Biochemist: The target is subtilase cytotoxin subunit B, from Enterobacterales.

Target sequence: MTIKRFFVCAGIMGCLSLNPAMAEWTGDARDGMFSGVVITQFHTGQIDNKPYFCIEGKQSAGSSISACSMKNSSVWGASFSTLYNQALYFYTTGQPVRIYYKPGVWTYPPFVKALTSNALVGLSTCTTSTECFGPDRKKNS

Starting binder sequence: SSNINLSPESREALRRIFEEIFRRRAAGASNAESIAALRRAIERNKGDPGAVAVLRMMLWGLQQ

A model of the two together, with the target as the first chain:
């Protein structure tokens, strides 16, 4: 009796919870966010017939970050149109934002040299240079 | 392609155009309607090369 209840509970748990769903969250802020950034440069182009755009953002302290989104580039292009529209809007208004990026995604050396290896993976609005909507935990590497 | 140079007035005008286009799209406007609205905005702003450059970039984004 006790063993049968234990096996049923273990079997149910094993079927329902042994492989919890893991999301591939590219914009989770681990190694790649810059807060209070004003987008100052905007570039569009194509490589291998894939459209891409890049932004450069600057903090008031002088630090800068560049990141690119490329359509049809696996998970890195999944939000291309949304990020394009958001980035162009923020470029136009000049308002402070947070840029989420993933370093080392782009690997073609002439592209990296001219632009960046960083994928653009998210944008958020900010109320201050450090207070922005979105995941805000940064992990040191 | 000229350099994009935006006065405060041009930034405000572009902000309003962005917001109207996105408002209409949230209400069900098609890409064709959005393209037509952008083409009208380009004509209205043809004296402002910086604004036209941004409006053409909006148009490019809709075609991707």
């Amino acid at each position: 009796m006790t063993i049968k209840r234990f096996f049923v509970c273990a079997g149910i748990m094993g079927c329902l919870s042994l492989n919890p769903a893991m999301a591939e969250w590219t914009g989770d802020a681990r190694d790649g966010m810059f807060s209070g950034v004003v987008i100052t440069q905007f570039h569009t182009g194509q490589i291998d017939n894939k459209p891409y755009f890049c932004i450069e953002g600057k903090q008031s302290a002088g630090s800068s970050i560049s990141a690119c989104s490329m359509k049809n580039s696996s998970v890195w292009g999944a939000s291309f149109s949304t990020l394009y529209n958001q980035a162009l809007y923020f470029y136009t208004t000049g308002q402070p934002v947070r840029i989420y990026y993933k370093p080392g995604v782009w690997t073609y050396p002439p592209f990296v040299k001219a632009l960046t290896s960083n994928a653009l993976v998210g944008l958020s609005t900010c109320t201050t240079s450090t207070e922005c909507f979105g995941p805000d935990r940064k992990k040191n590497s | 392609s000229s350099n994009i140079n935006l006065s405060p007035e041009s930034r405000e005008a572009l902000r309003r155009i962005f917001e109207e286009i996105f408002r209409r799209r949230a209400a069900g406007a098609s890409n064709a309607e959005s393209i037509a609205a952008l083409r009208r905005a380009i004509e209205r702003n043809k004296g402002d090369p910086g604004a036209v450059a941004v409006l053409r970039m909006m148009l490019w984004g809709l075609q991707q």

Structural biologist: All the structures and outcomes here are computed, and no measurement confirms whether an edit strengthens or weakens binding.

Biochemist: The first mutant changes N to D at position 31, in the binder's second helix. What does that do?

Structural biologist: N31 has no lasting contact with the target. The edit gives a predicted gain, so this mutant becomes the parent sequence. D31 also stays clear of the target, leaving the gain unexplained by contacts.

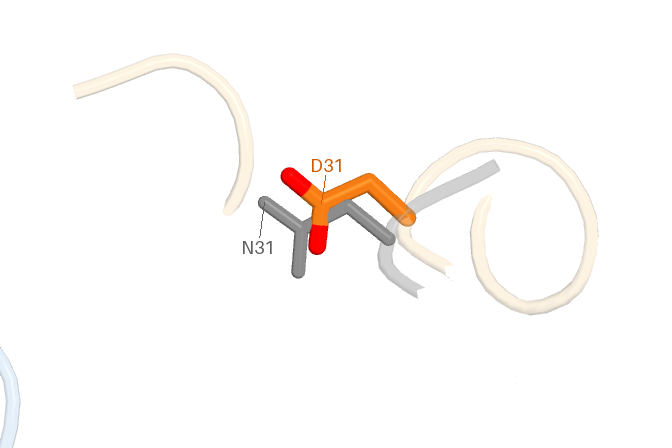
N to D at position 31, with no target residue near enough to draw; close-ups show old side chains in gray, new ones in orange and target residues in blue. Here and below, any dashes link polar atoms that lie close in one sampled model; some don't hold up in repeat predictions, and the text doesn't count them.

Biochemist: What about Q to K at position 64, the binder's C-terminus?

Structural biologist: Q64 rests against the target's P51 and F80 and makes a backbone hydrogen bond with its K71. This is a predicted loss, and Q stays. Lysine keeps the P51 contact and the hydrogen bond but leaves F80. A positive charge near the target's K71 may be unfavorable.

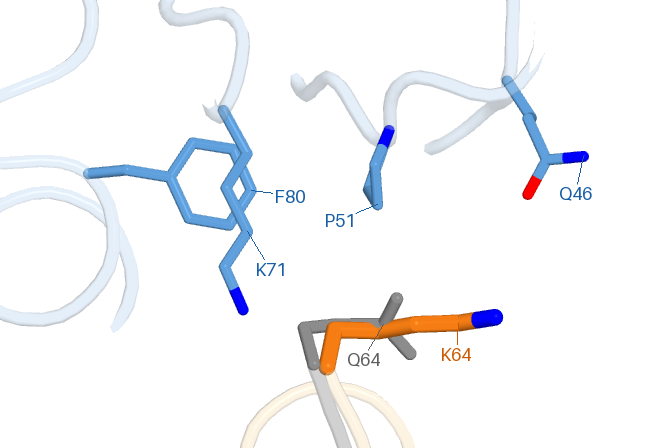
Q to K at position 64, with target residues Q46, P51, K71 and F80.

Biochemist: And G to Y at position 61, in the third helix?

Structural biologist: G61 only grazes the target's Y84. The predicted loss is large, so glycine remains. The mutant cannot be placed reliably on the target. My inference is that the helix passes too close to the surface here to fit an aromatic ring.

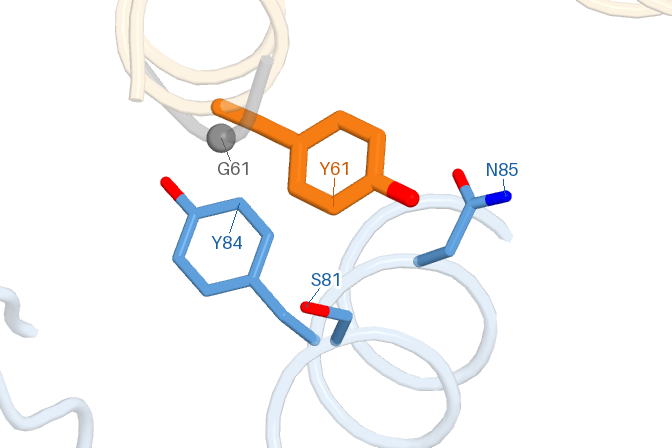
G to Y at position 61, with target residues S81, Y84 and N85.

Biochemist: How about R to K at position 15 together with V to I at position 54?

Structural biologist: R15, in the first helix, lies against the target's Y89 and T93, while V54, in the third, touches its T92. The pair brings a predicted gain, and both edits enter the parent sequence. K15 keeps the same partners, and I54 reaches the target's L88 and Y91 as well as T92. Isoleucine's extra carbon may fill that hydrophobic patch better, though neither edit is tested alone.

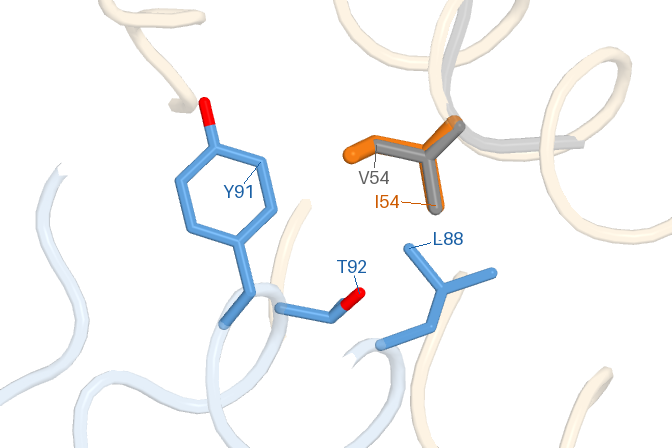
V to I at position 54, with target residues L88, Y91 and T92.

Biochemist: Next is K to L at position 15, with M to D at position 57.

Structural biologist: K15 touches the target's Y89 and T93. M57, in the third helix, nestles against its F42 and L88 and has a backbone hydrogen bond with Y84. The result is a large predicted loss, and both edits are dropped. D57 keeps those partners and L15 adds T92, but the binder's F18 and E19 lose their packing against the target's N85 and Y89, respectively. Burying a carboxylate among hydrophobic side chains is a likely cost, although L15 may contribute.

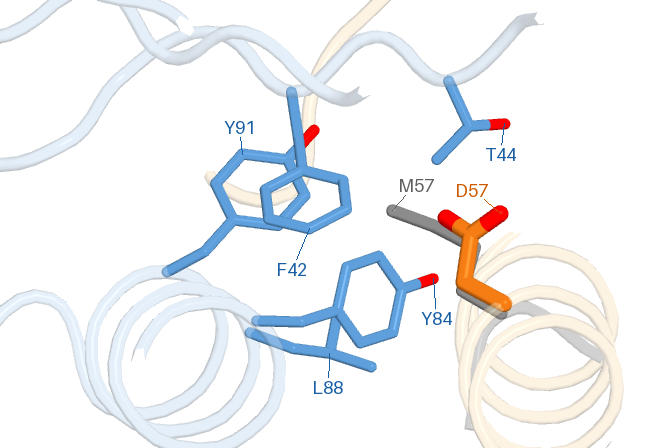
M to D at position 57, with target residues F42, T44, Y84, L88 and Y91.

Biochemist: What happens with F to I at position 18 and W to N at position 60?

Structural biologist: F18, in the first helix, covers the target's N85, L88 and Y89. W60, in the third, sits among its T44, P51, F80 and Y84. Together the edits cause a large predicted loss, and neither is kept. No dependable bound arrangement emerges. Shrinking both aromatic side chains probably removes too much buried surface, but I can't divide the blame.

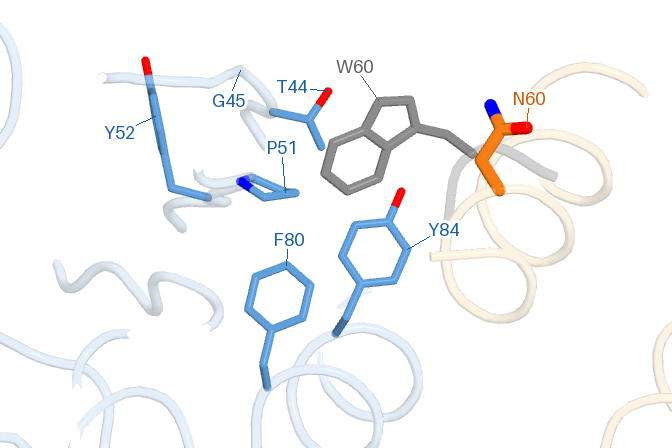
W to N at position 60, with target residues T44, P51, F80 and Y84 among those drawn.

Biochemist: Take F to W at position 22, plus Q to N at position 64.

Structural biologist: F22, in the first helix, meets the target's N85, and Q64 touches its P51, F80 and K71. Predicted binding is essentially unchanged, so the parent sequence stands. W22 adds the target's Y89 and the binder's N3 settles against the target's Q41, while N64 gives up F80. The effects may cancel, or each may be small.

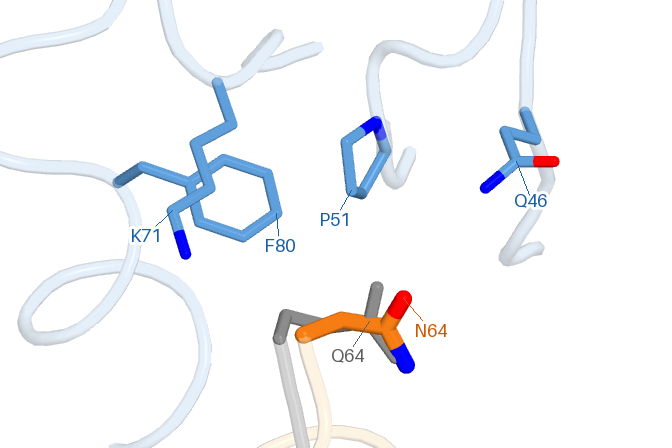
Q to N at position 64, with target residues Q46, P51, K71 and F80.

Biochemist: What does W to F at position 60 do by itself?

Structural biologist: W60 spans the target's T44, P51, F80 and Y84. The edit produces a large predicted loss, and tryptophan stays. F60 still meets T44 and Y84 but no longer P51 or F80. Being aromatic is apparently not enough, as this site seems to need the reach of the larger indole ring.

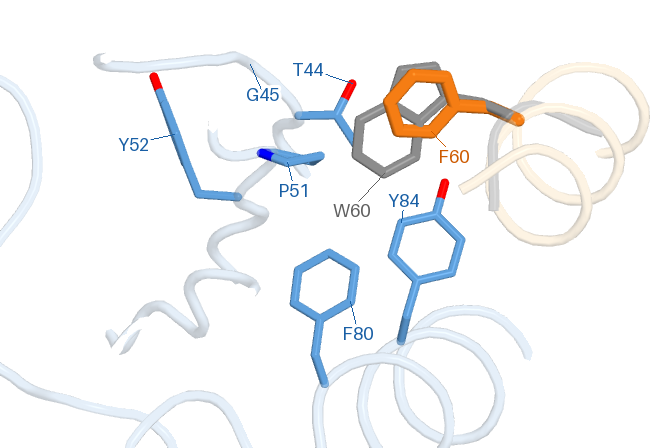
W to F at position 60, with target residues T44, P51, F80 and Y84 among those drawn.

Biochemist: And N to S at position 3, combined with Q to N at position 64?

Structural biologist: N3, in the N-terminal loop, brushes the target's Q41, and Q64 meets its P51, F80 and K71. The prediction is about level, and neither edit is adopted. S3 skims the target's T40, Q41 and Y91, and the binder's M57 picks up Y91. N64 trades F80 for a hydrogen bond to the target's Q46. Both mutants with N64 lose F80 without a net penalty, which suggests that charge better explains the lysine result.

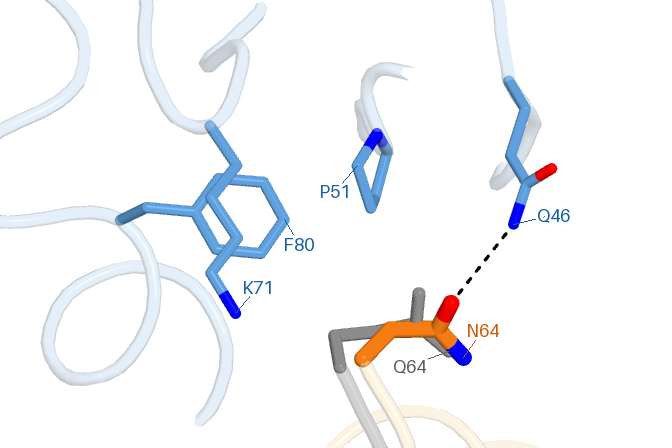
Q to N at position 64, with target residues Q46, P51, K71 and F80.

Biochemist: Now L to M at position 6, along with R to Q at position 11.

Structural biologist: L6, in the N-terminal loop, just reaches the target's T92, and R11, in the first helix, hydrogen-bonds to the T92 backbone. A predicted loss follows, so both original residues stay. M6 makes no persistent contact, and Q11 only brushes T92. Glutamine may be too short to replace arginine's hydrogen bond, though the pairing leaves that uncertain.

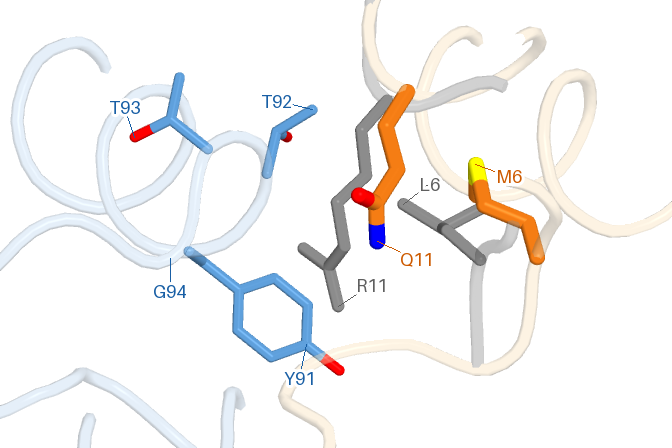
R to Q at position 11 and L to M at position 6, with target residues Y91, T92, T93 and G94.

Biochemist: What about Q to E at position 63?

Structural biologist: Q63, at the end of the third helix, has no regular partner on the target. There is no appreciable predicted change, and the parent sequence keeps Q. E63 finds no partner either, so its charge probably faces solvent.

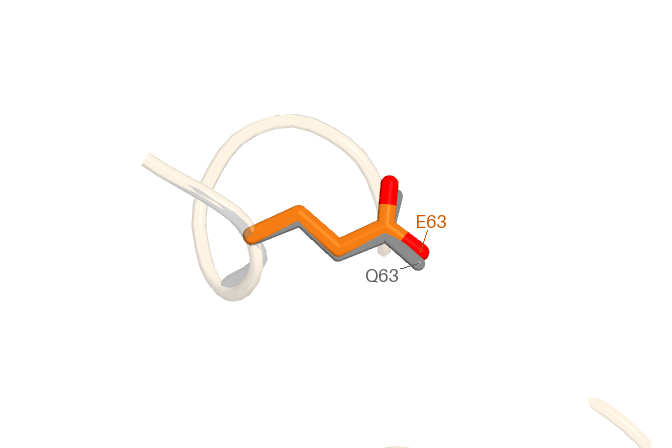
Q to E at position 63, with no target residue near enough to draw.

Biochemist: How does M to Y at position 58 fare?

Structural biologist: M58, in the third helix, leans on the target's L88. Here the predicted loss is large, and methionine is retained. Y58 still touches L88, but the binder's first helix changes its contacts. K15 and E19 stop packing against the target's Y89, F22 picks it up, and F18 exchanges the target's N85 for T92. The rigid ring may crowd the neighboring helix out of position.

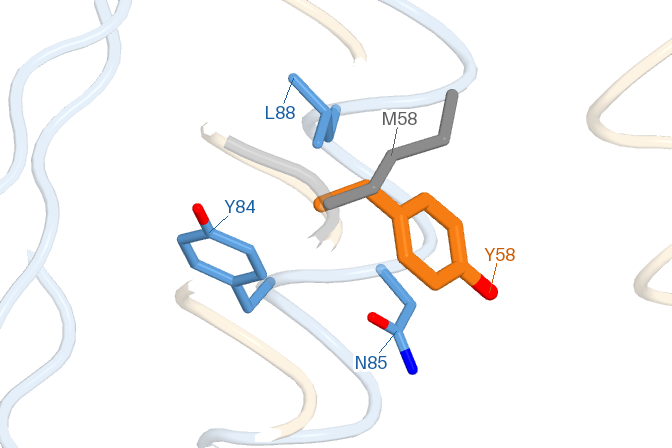
M to Y at position 58, with target residues Y84, N85 and L88.

Biochemist: And W to R at position 60?

Structural biologist: The tryptophan lies against the target's T44, P51, F80 and Y84. Replacing it gives a predicted loss, so the edit is set aside. R60 hydrogen-bonds to T44 but lacks tryptophan's packing, and the binder's M57 loses the target's F42. That bond may partly compensate, which could be why arginine costs less than phenylalanine.

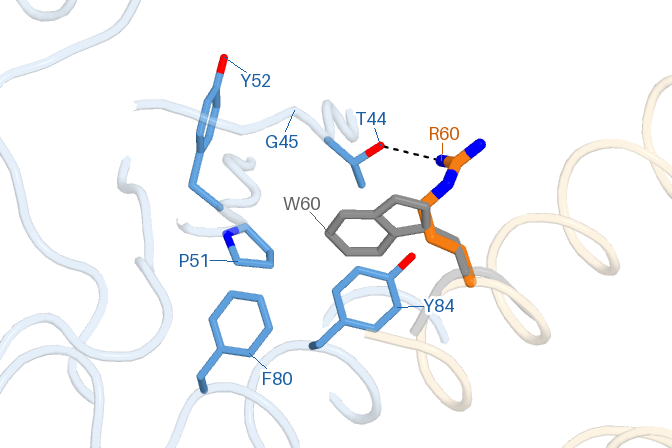
W to R at position 60, with target residues T44, P51, F80 and Y84 among those drawn.

Biochemist: Consider N to Y at position 3, with F to S at position 18.

Structural biologist: N3 lightly touches the target's Q41, and F18 covers its N85, L88 and Y89. This mutant shows a large predicted loss and is discarded. Y3 has no lasting contact. S18 keeps Y89 and hydrogen-bonds to the target's T92, but leaves N85 and L88. Some new contacts appear elsewhere, yet the binder's R11 and E19 lose their hydrogen bonds. Serine probably leaves a hydrophobic gap, although its effect isn't isolated.

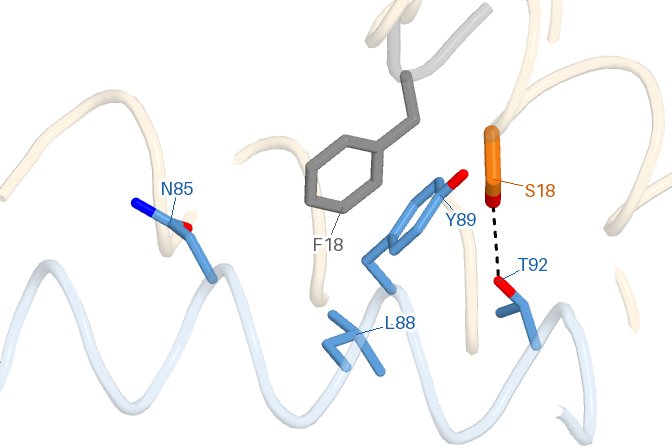
F to S at position 18, with target residues N85, L88, Y89 and T92.

Biochemist: What about A to S at position 13, with F to M at position 18?

Structural biologist: A13, in the first helix, stays off the target, while F18 meets the target's N85, L88 and Y89. The outcome is a predicted gain, and both edits join the parent sequence. S13 also stays off the target. M18 keeps L88 and Y89 and swaps N85 for T92, while the binder's F22 gains Y89. A long, flexible, nonpolar side chain may fit this surface better than a ring, but S13 could share the credit.

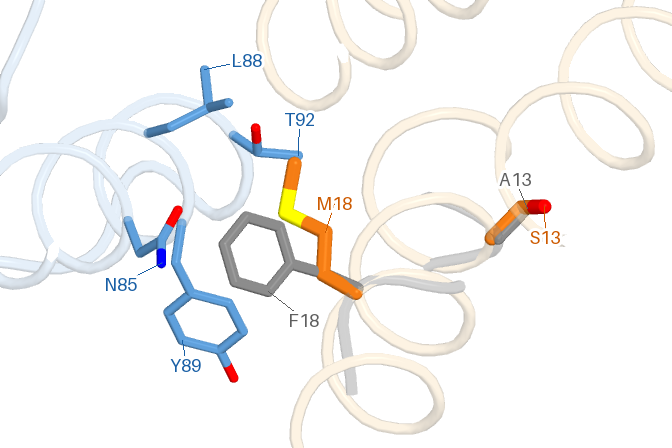
F to M at position 18 and A to S at position 13, with target residues N85, L88, Y89 and T92.

Biochemist: What does W to D at position 60 give?

Structural biologist: W60 still occupies the site formed by the target's T44, P51, F80 and Y84. The edit leads to a large predicted loss and is not kept. D60 makes only glancing contact with Y84. A short, charged side chain presumably leaves this largely nonpolar site unfilled.

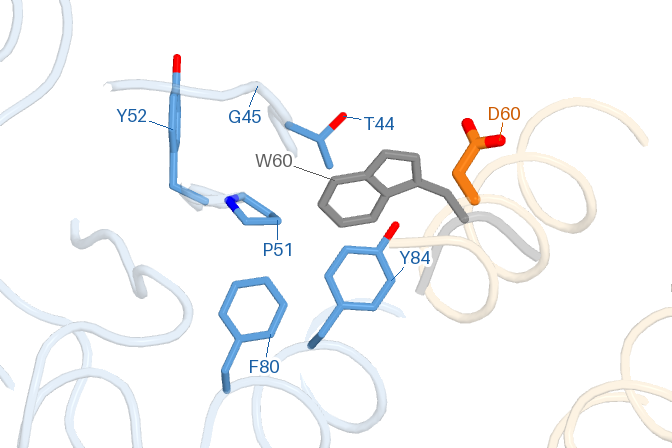
W to D at position 60, with target residues T44, P51, F80 and Y84 among those drawn.

Biochemist: And S to R at position 2, paired with M to Y at position 58?

Structural biologist: S2, in the N-terminal loop, makes a backbone hydrogen bond with the target's Y91, and M58 rests on its L88. A large predicted loss leaves the parent sequence as it is. R2 loses that bond and just skims the target's F42. Y58 adds packing and a hydrogen bond with the target's Y89, but the binder's M18 loses L88 and T92, and its F22 loses N85. Tyrosine again seems to displace the first helix. It causes a large predicted loss alone, so the effect of R2 is unclear.

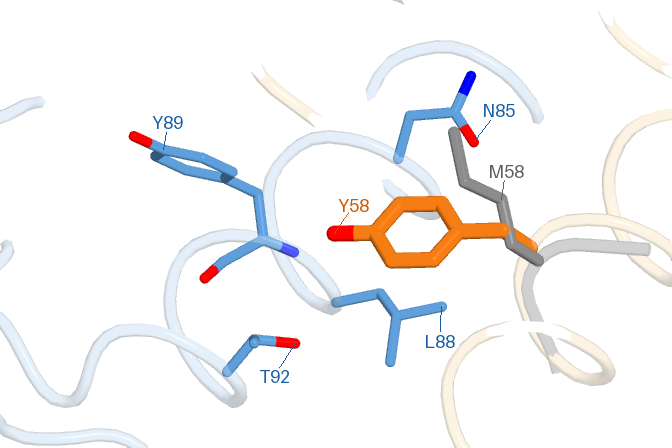
M to Y at position 58, with target residues N85, L88, Y89 and T92.

Biochemist: What happens with L to E at position 14?

Structural biologist: L14, in the first helix, presses against the target's T92. The predicted loss is large, and leucine stays. E14 hardly reaches T92. Glutamate probably puts a charge where nonpolar packing is needed, and it may also unsettle the binder's own core.

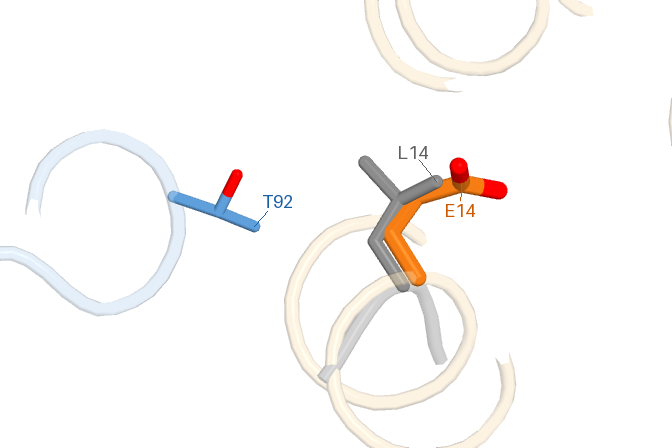
L to E at position 14, with target residue T92.

Biochemist: Which design comes out best overall?

Structural biologist: It is the one carrying N to D at position 31, R to K at position 15, V to I at position 54, A to S at position 13 and F to M at position 18. It shows a large predicted gain over the start, and its interface is modelled with confidence.

Final binder sequence: SSNINLSPESRESLKRIMEEIFRRRAAGASDAESIAALRRAIERNKGDPGAVAILRMMLWGLQQ

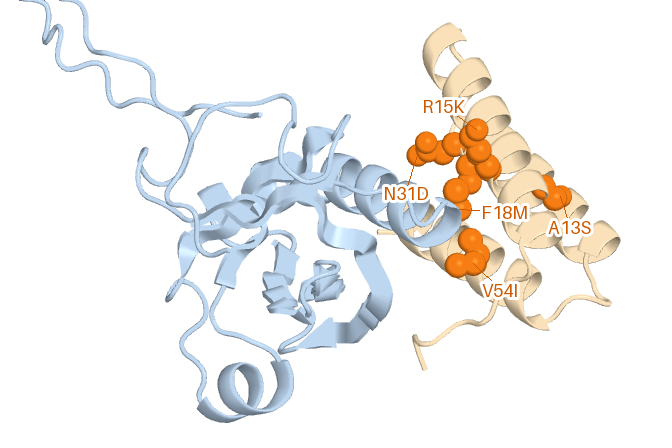
The whole final complex, with the target in pale blue, the binder in pale orange and side chains that differ from the start as orange spheres.

Biochemist: So what does this target want from a binder?

Structural biologist: The predictions favor nonpolar coverage of the target's helical surface around L88, Y89, Y91 and T92, supplied by the binder's L14, M18, F22, I54, M57 and M58. They strongly favor tryptophan at position 60, filling the site formed by the target's T44, P51, F80 and Y84.

Around that core, they favor keeping the binder's hydrogen bonds from R11 to the target's Y91 and T92 backbone and from E19 to its Y89, with K15 lying along Y89 and T93. Binder position 64 seems to accept either neutral amide, and D31 is favored for reasons the contacts don't reveal.

The predictions argue against tyrosine at binder positions 58 and 61, glutamate at 14, lysine at 64 and every tested replacement for W60. Aspartate at 57 and serine at 18 also look unfavorable, though that evidence comes from paired edits, as does the support for K15, M18 and I54.